# Nanobody design review: Glycosyl transferase family 3 N-terminal domain-containing protein

The target was the Glycosyl transferase family 3 N-terminal domain-containing protein from Gammaproteobacteria.

Target sequence: MQDEDIMTGEMLVETVENQLADGNPIQVKETLMRLMMTGTPREEAIEMIACALSVEVFDVVKNGGSFDLKRYAENLSALPDMPWEFED

Starting nanobody sequence: QGQLVESGGGLVQPGGSLRLSCADAGSTYRTIMMAWYRQAPGKERELVARIWSSGLATYADFVKGRFTISRDNAKSTLYLQMNSLKPEDTAMYYCARGALTNYLLTRYWGQGTRVTVSA

Predicted starting complex, target first:
């Protein structure tokens, strides 16, 4: 059994930073720039993006799904709102 | 994991105001946002307002400027100022904290405080 339950969101944040470094998908950089231009500190904007990324990562890891760029981009465009959160 | 404890609910007439408070005893996970949710009898729990660590707030459409979420970081207390209350605002109101844990956004809930808006 892995002790992944004690991990923070560091892996999600690292993945967002890698997406930025690679420039792929471009929507991550576009979203970061938008959030910062509207007053969100960079570190918090990365955490917001990580919330959107978590939907994709969870689906891949737990449900055997594939990364869905369209869904990711739609969720990114909604930040700082998280409409997917209401589907509990 | 610390407990979230809500207070400030009660009975109020339409058009009245209430201020809800949520004492946050702390968490072993980094909190990235806090929120108020509500649940009326027979309905699903729904977001009322969310506040990010920077103070940026977002509101459900039904709020329409009547409620204000705020946080006092020095007191570790989340607030919801509710004005112009309507009967449809009657619900149990829950404080929540959100943290990124193990690849997902995890929400931790308080026990709730009841708000009743009745003539």
């Amino acid at each position: 059994m892995q002790d992944e339950d004690i991990m923070t969101g560091e892996m999600l944040v690292e993945t967002v930073e890698n997406q930025l470094a690679d420039g792929n998908p471009i929507q991550v950089k576009e979203t970061l720039m938008r959030l910062m231009m509207t007053g969100t500190p960079r570190e918090e904007a990365i955490e917001m993006i990580a919330c959107a990324l978590s939907v994709e990562v969870f689906d891949v890891v737990k449900n055997g799904g594939s990364f869905d760029l369209k869904r990711y981009a739609e969720n990114l465009s909604a930040l700082p709102d998280m409409p997917w959160e209401f589907e509990d | 994991q610390g407990q979230l404890v809500e207070s400030g609910g009660g009975l109020v007439q339409p058009g009245g105001s209430l201020r809800l408070s949520c004492a946050d005893a702390g968490s072993t996970y980094r909190t990235i946002m806090m929120a108020w949710y509500r649940q009326a009898p027979g309905k699903e729990r729904e977001l009322v307002a969310r506040i990010w660590s920077s103070g940026l707030a977002t509101y459900a459409d039904f709020v329409k400027g009547r409620f204000t979420i705020s946080r006092d970081n020095a007191k570790s207390t989340l607030y919801l100022q509710m004005n112009s209350l309507k009967p449809e605002d009657t619900a149990m109101y829950y404080c929540a904290r959100g943290a990124l844990t193990n690849y997902l956004l995890t929400r931790y809930w308080g026990q709730g405080t009841r708000v009743t808006v009745s003539a």

All structures and binding effects described here were predicted by computation, and none was measured.

## CDR2 and the surrounding loops

Y29K/L56N (numbered sequentially along the chain) had a negative predicted effect relative to the starting design, which remained the current lead. In the binder, Tyr29 of CDR1 had only grazed target Asp5, while Leu56 of CDR2 had rested against target Pro80. The mutant could not be placed reliably. Losing a nonpolar partner for the proline ring may have mattered, but neither mutation was tested alone.

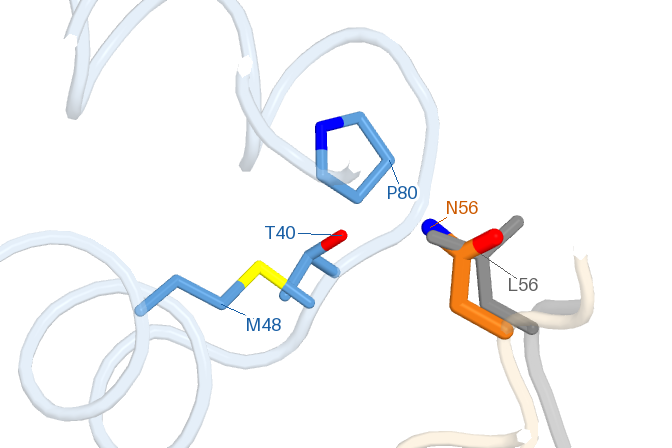
L56N with target Thr40, Met48 and Pro80; in close-ups the old side chain is gray, the new one orange and target residues blue. The close-ups each come from a single predicted structure, whose polar contacts are dashed; a bond that most other predictions lack is treated as absent in the text.

L100F/N102D left predicted binding about the same and was not kept. In CDR3, Phe100 retained leucine's contact with target Cys51 and also reached Gly9, Leu12 and Ala50. Asp102 replaced a loosely engaged asparagine and formed a salt bridge with target Lys62. Elsewhere, binder Trp52 gained contact with target Cys51, while binder Tyr37 lost its hydrogen bond to target Glu85. The broader packing brought no net benefit.

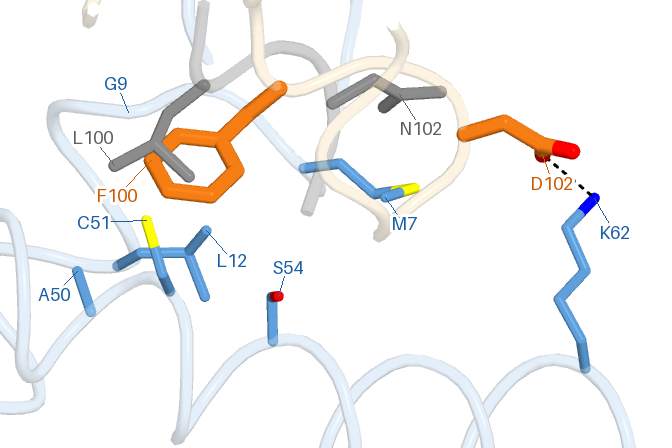
L100F/N102D with target Gly9, Leu12, Ala50, Cys51 and Lys62.

W52Y/T58V was a far poorer predicted binder than the current lead, with no dependable pose. Both mutations lay in CDR2, where Trp52 had packed against target Met48, Pro80 and Met82 and hydrogen-bonded to the Pro80 backbone. Binder Thr58 had also touched that proline. Tryptophan combines a broad nonpolar face with an NH donor, an arrangement tyrosine may have been unable to reproduce.

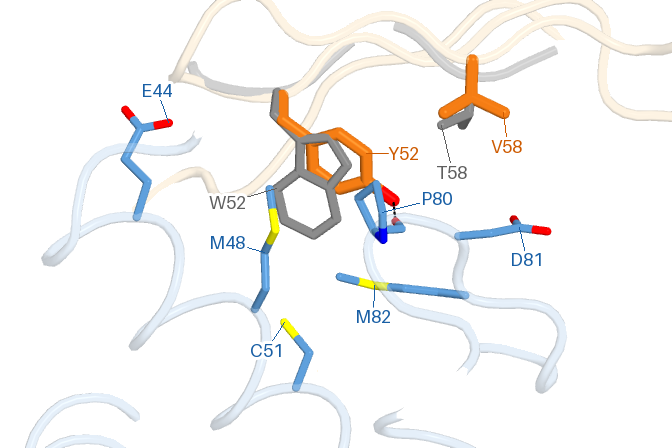
W52Y/T58V with target Met48, Pro80 and Met82.

With W52Y/L100R, predicted binding was much weaker and the binding mode uncertain. Besides removing the tryptophan, this mutant put a charged side chain where binder Leu100 had met target Cys51. A second large loss involving W52Y pointed toward position 52, although arginine could also have been unwelcome on that nonpolar surface.

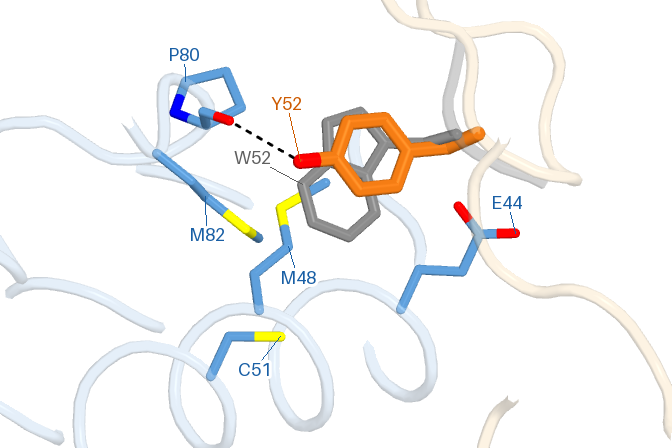
W52Y with target Met48, Cys51, Pro80 and Met82.

The predicted effect of L100F/T106I was negative. In CDR3, Leu100 had contacted target Cys51, whereas Thr106 had no consistent partner. Because L100F had been tolerated alongside N102D, either T106I was costly or N102D had offset a cost of phenylalanine. With no trustworthy pose, the contacts could not settle this.

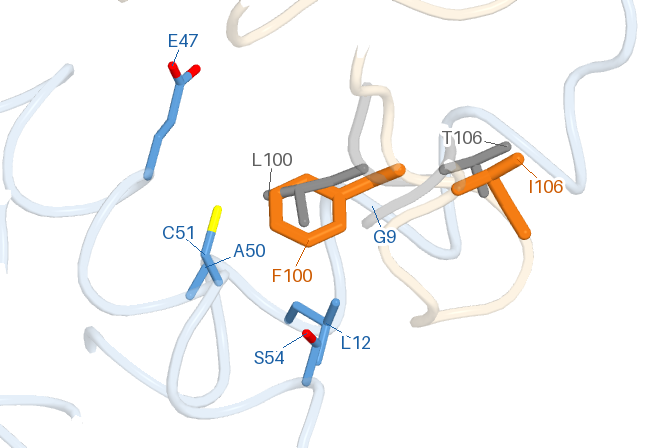
L100F/T106I with target Gly9, Leu12, Cys51 and Ser54.

R50H/R107S weakened predicted binding. Arg50 in CDR2 had formed salt bridges with target Asp81 and Glu85 and leaned on Met82, while Arg107 in CDR3 had paired with target Glu85 and Asp88. The new contacts were unresolved, but serine and a mostly neutral histidine would offer this acidic stretch less charge and less reach.

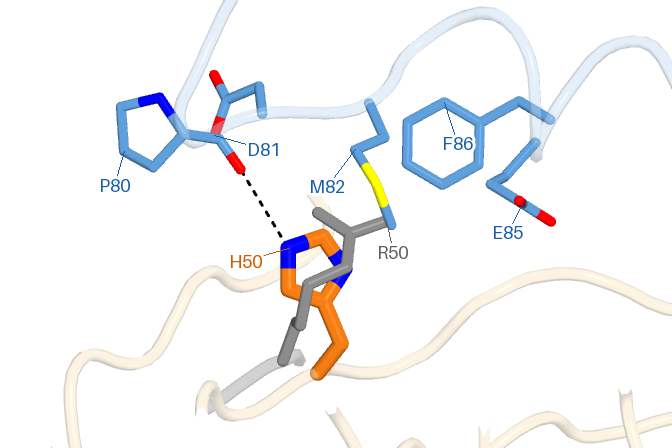
R50H with target Asp81, Met82 and Glu85.

## CDR1 and the CDR3 loop

R30K/N102D strengthened predicted binding and became the current lead. Binder Arg30 had formed a salt bridge with target Glu47, and Lys30 engaged both Glu43 and Glu47, a helical turn apart. Binder Asp102 again paired with target Lys62, despite lying near the like charge of target Asp5. Binder Tyr29 also gained packing and a hydrogen bond with that aspartate. Better charge pairing was a plausible cause, though neither mutation was isolated.

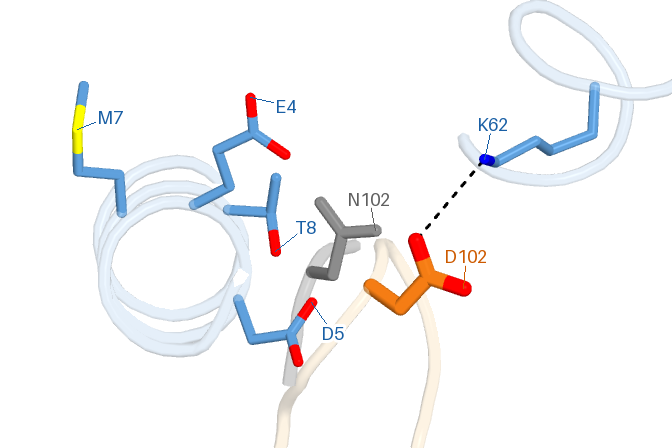
N102D with target Asp5, Met7, Thr8 and Lys62.

T101G/Y103L was a poorer predicted binder than the new lead. In CDR3, Tyr103 had spread across target Thr8, Met11, Val57, Phe58, Val61 and Lys62, of which leucine kept only Phe58 and Lys62. Binder Thr101 had rested on target Asp5, whereas glycine merely brushed Thr8 and Gly9. Binder Tyr29 and Leu100 also lost their respective contacts with target Asp5 and Leu12. The smaller side chains apparently gave up packing without replacing it.

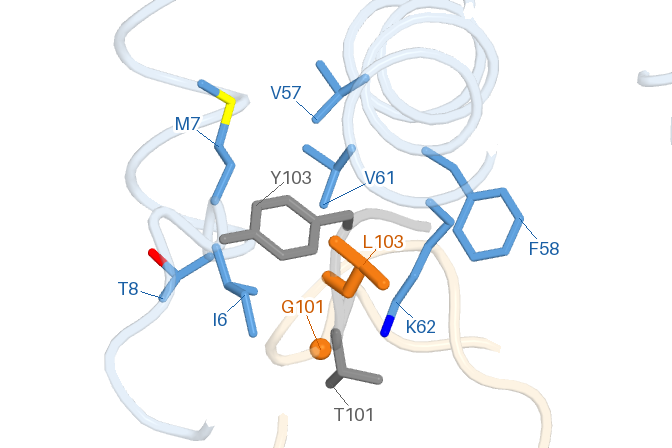
T101G/Y103L with target Thr8, Val57, Phe58, Val61 and Lys62.

W52F/L105Y had a strongly negative predicted effect and yielded no reliable complex. Binder Trp52 had lain against target Met48, Cys51 and Met82, with Leu105 of CDR3 sharing Cys51 and Met82. Phenylalanine cannot donate tryptophan's hydrogen bond to the target Pro80 backbone, and a tyrosine at 105 may have crowded the same patch.

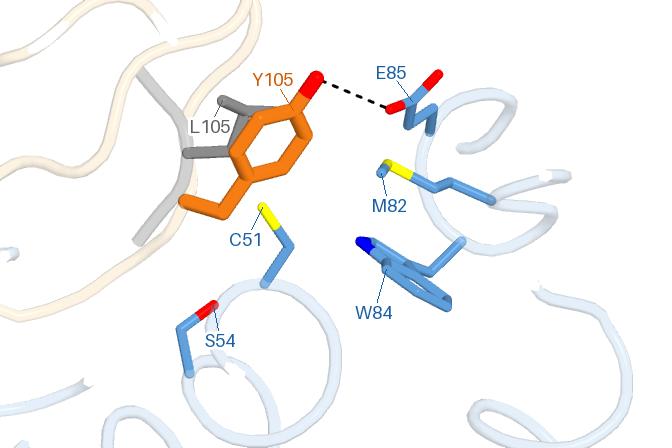
L105Y with target Cys51, Ser54 and Met82.

G98L/L104G had a positive predicted effect and was carried forward as the current lead. Binder Leu104 had packed against target Phe58; in a shifted pose, Gly104 instead made a backbone-to-backbone hydrogen bond with target Met7. Binder Thr101 formed a similar bond with target Gly9. Leu98 lightly touched target Cys51 and Met82, where glycine had made no steady contact.

Binder Leu100 moved from target Leu12 to Gly9, binder Leu105 picked up Leu12, and binder Tyr29 let go of target Asp5. Glycine's flexibility may have allowed CDR3 to lie along the target's main chain, but its contribution could not be separated from that of Leu98.

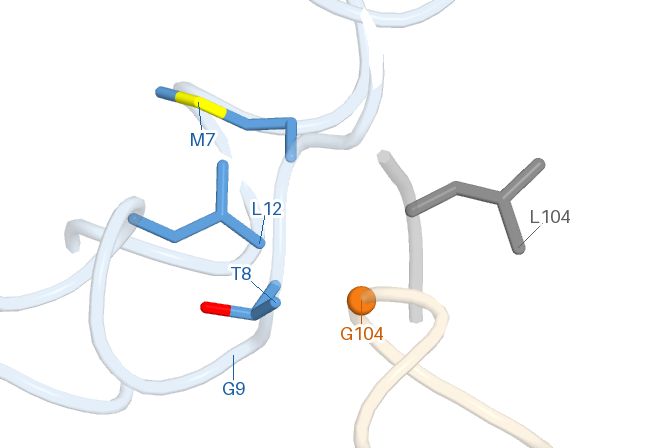
L104G with target Met7, Thr8, Gly9 and Leu12, the old binder laid onto the new pose.

For I32F/R107N, predicted binding was far weaker, and no convincing pose emerged. Ile32 in CDR1 had sat against target Glu47, and binder Arg107 had formed a salt bridge with target Glu85. An aromatic ring might have been too bulky beside the target helix, and asparagine removed the charge needed for the bridge.

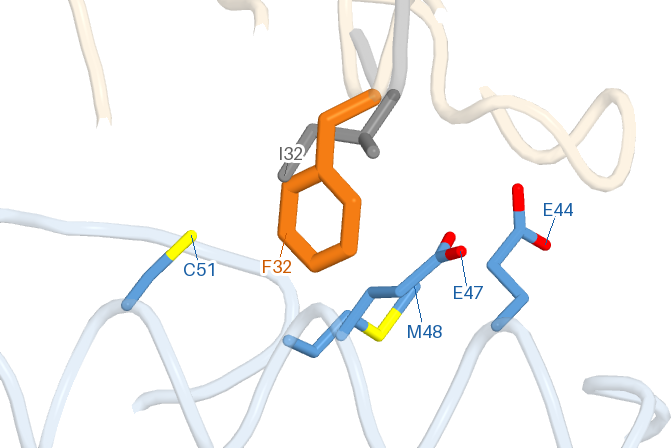
I32F with target Glu44, Glu47, Met48 and Cys51, the mutant laid onto the earlier design's pose.

M33N/Y103D was a better predicted binder and took over as the current lead. In CDR1, Asn33 only skimmed target Met82, as methionine had. Binder Tyr103 had by now lost its broad packing and just grazed target Met7, and Asp103 was similarly peripheral beside Ile6 and Met7. Binder Arg50 lost its salt bridge to target Asp81, and binder Leu105 its contact with target Leu12. These contacts did not explain the gain, though the earlier shift in pose may have made the tyrosine dispensable.

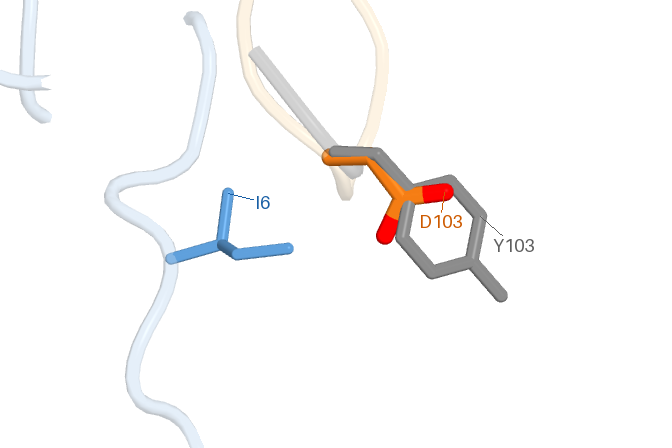
Y103D with target Ile6.

N33D/L98V made predicted binding much weaker. Binder Asp33 remained at the edge of target Met82, Val98 lost leucine's light contact with target Cys51 and Met82, and binder Thr58 came away from target Pro80. These were small changes for so large an effect. One possibility was that a negative charge at 33 was poorly accommodated beside the nonpolar patch.

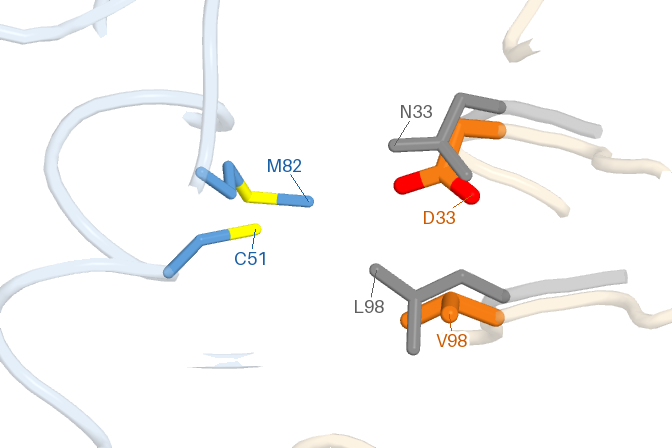
N33D/L98V with target Cys51 and Met82.

## Along the target helix from Glu43 to Ser54

The predicted effect of R50L/S54L was strongly negative. The pose shifted, although Leu50 in CDR2 kept arginine's contact with target Met82. Binder Leu54 retained serine's packing on target Pro41 and its backbone hydrogen bond to Glu44, but exchanged the side-chain hydrogen bond to that glutamate for packing. Covering a carboxylate without a polar partner may have been costly, as may removing a positive charge near an acidic target.

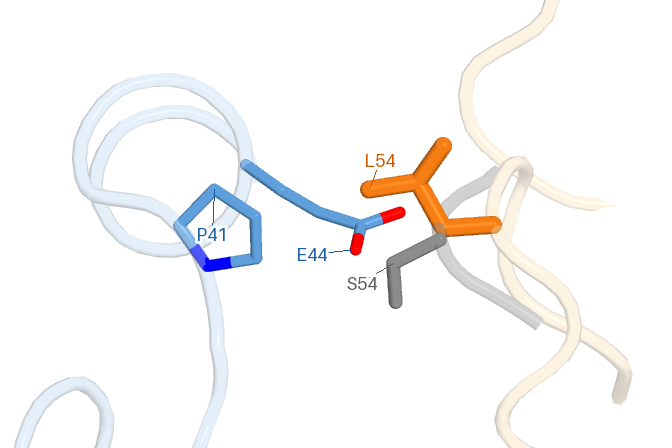
S54L with target Pro41 and Glu44.

I32H/W52M was a much poorer predicted binder whose position on the target was uncertain. Binder Ile32 had contacted target Glu47, and binder Trp52 had covered target Glu44, Met48, Pro80 and Met82. Methionine is nonpolar but has neither a flat ring nor a donor for the Pro80 backbone, which suggested that hydrophobicity alone was insufficient. Histidine at 32 could have added to the loss.

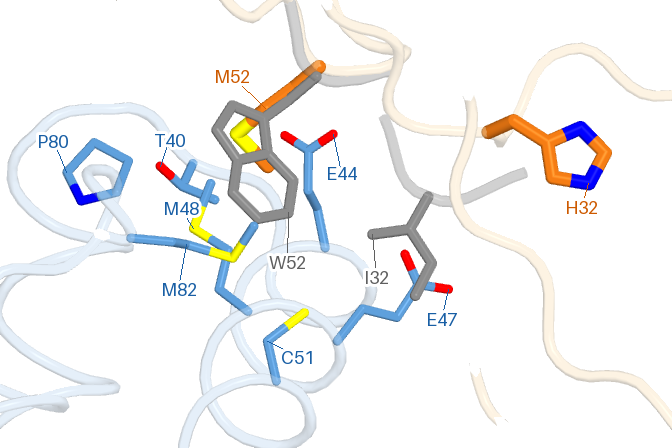
I32H/W52M with target Glu47, Met48, Pro80 and Met82, the mutant laid onto the earlier design's pose.

With W52H/S53H, predicted binding fell far below that of the current lead. Next to the tryptophan's patch, binder Ser53 had hydrogen-bonded through its backbone to target Glu44. The mutant's contacts could not be assigned. Histidine would cover less surface at 52, and its extra bulk at 53 may have disturbed the CDR2 turn.

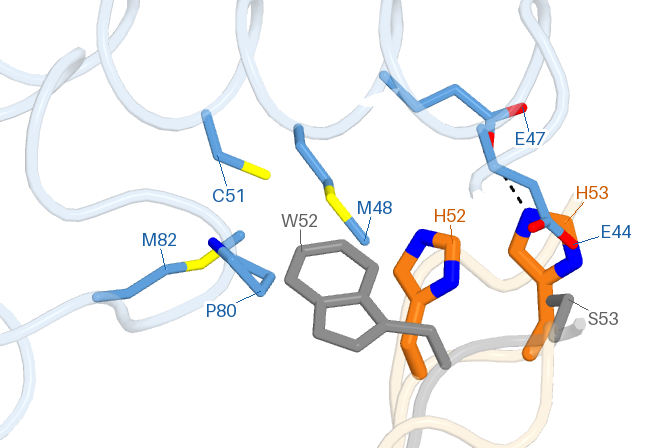
W52H/S53H with target Glu44, Met48, Pro80 and Met82.

I32F/L105Y had a large negative predicted effect and gave no settled pose. Binder Ile32 had rested on target Glu47, and binder Leu105 on target Cys51 and Ser54. Each mutation had already appeared in another much weaker predicted binder, consistent with limited room for rings along this helix, though neither was tested singly.

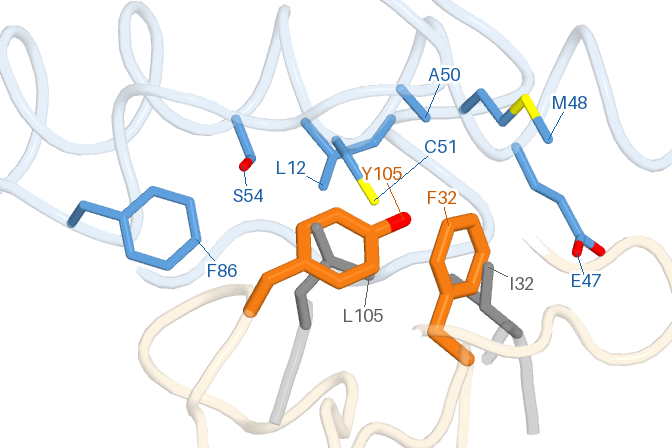
I32F/L105Y with target Glu47, Cys51 and Ser54.

K30Y/L105M gave far weaker predicted binding, without a dependable model of the complex. Tyrosine could not preserve the salt bridges from binder Lys30 to target Glu43 and Glu47. Methionine was a milder change, but may have fitted target Cys51 and Ser54 less well than the branched leucine.

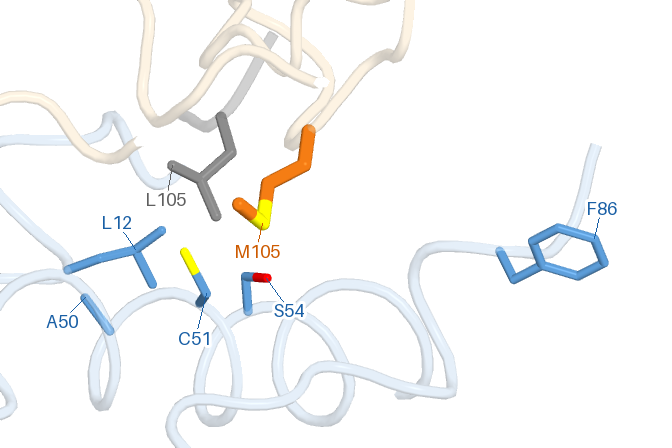
L105M with target Leu12, Ala50, Cys51 and Ser54.

## The interface as a whole

The best design was the lead established by M33N/Y103D, which carried R30K/M33N/G98L/N102D/Y103D/L104G in all. It was a far better predicted binder than the starting design, and its interface was modelled with confidence.

Its sequence: QGQLVESGGGLVQPGGSLRLSCADAGSTYKTINMAWYRQAPGKERELVARIWSSGLATYADFVKGRFTISRDNAKSTLYLQMNSLKPEDTAMYYCARLALTDDGLTRYWGQGTRVTVSA

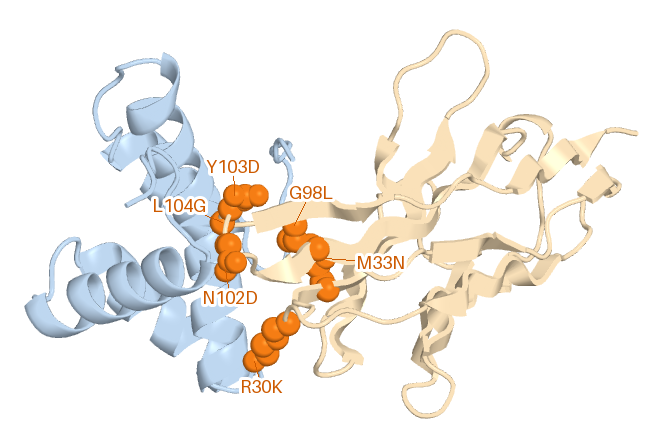
The whole final complex, with the target pale blue, the binder pale orange and side chains that differ from the start as orange spheres.

Because mutations came in pairs, preferences at single positions remained inferences. The predictions favored an interface built around binder Trp52, with its ring against target Glu44, Met48, Pro80 and Met82 and a hydrogen bond to the Pro80 backbone. Around it, the small polar Ser53 and Ser54 of the binder bonded to target Glu44, Leu56 and Thr58 offered nonpolar surface to target Pro80, and Arg50 lay against target Met82.

Along the helix, they favored a positive binder Lys30 for target Glu43 and Glu47, with branched aliphatic side chains at 32, against target Glu47, and at 105, against target Cys51 and Ser54. In CDR3, the preferred arrangement joined the backbones of binder Thr101 and Gly104 to target Gly9 and Met7, with Leu100 packed alongside. Binder Asn33 and Leu98 were worth keeping together despite their light contacts.

The predictions disfavored every mutant that replaced Trp52, put a ring at 32 or 105, or removed the positive charge at 30, 50 or 107. They also argued for caution with bulky side chains at binder positions 53 and 54, and with an acidic one at 33.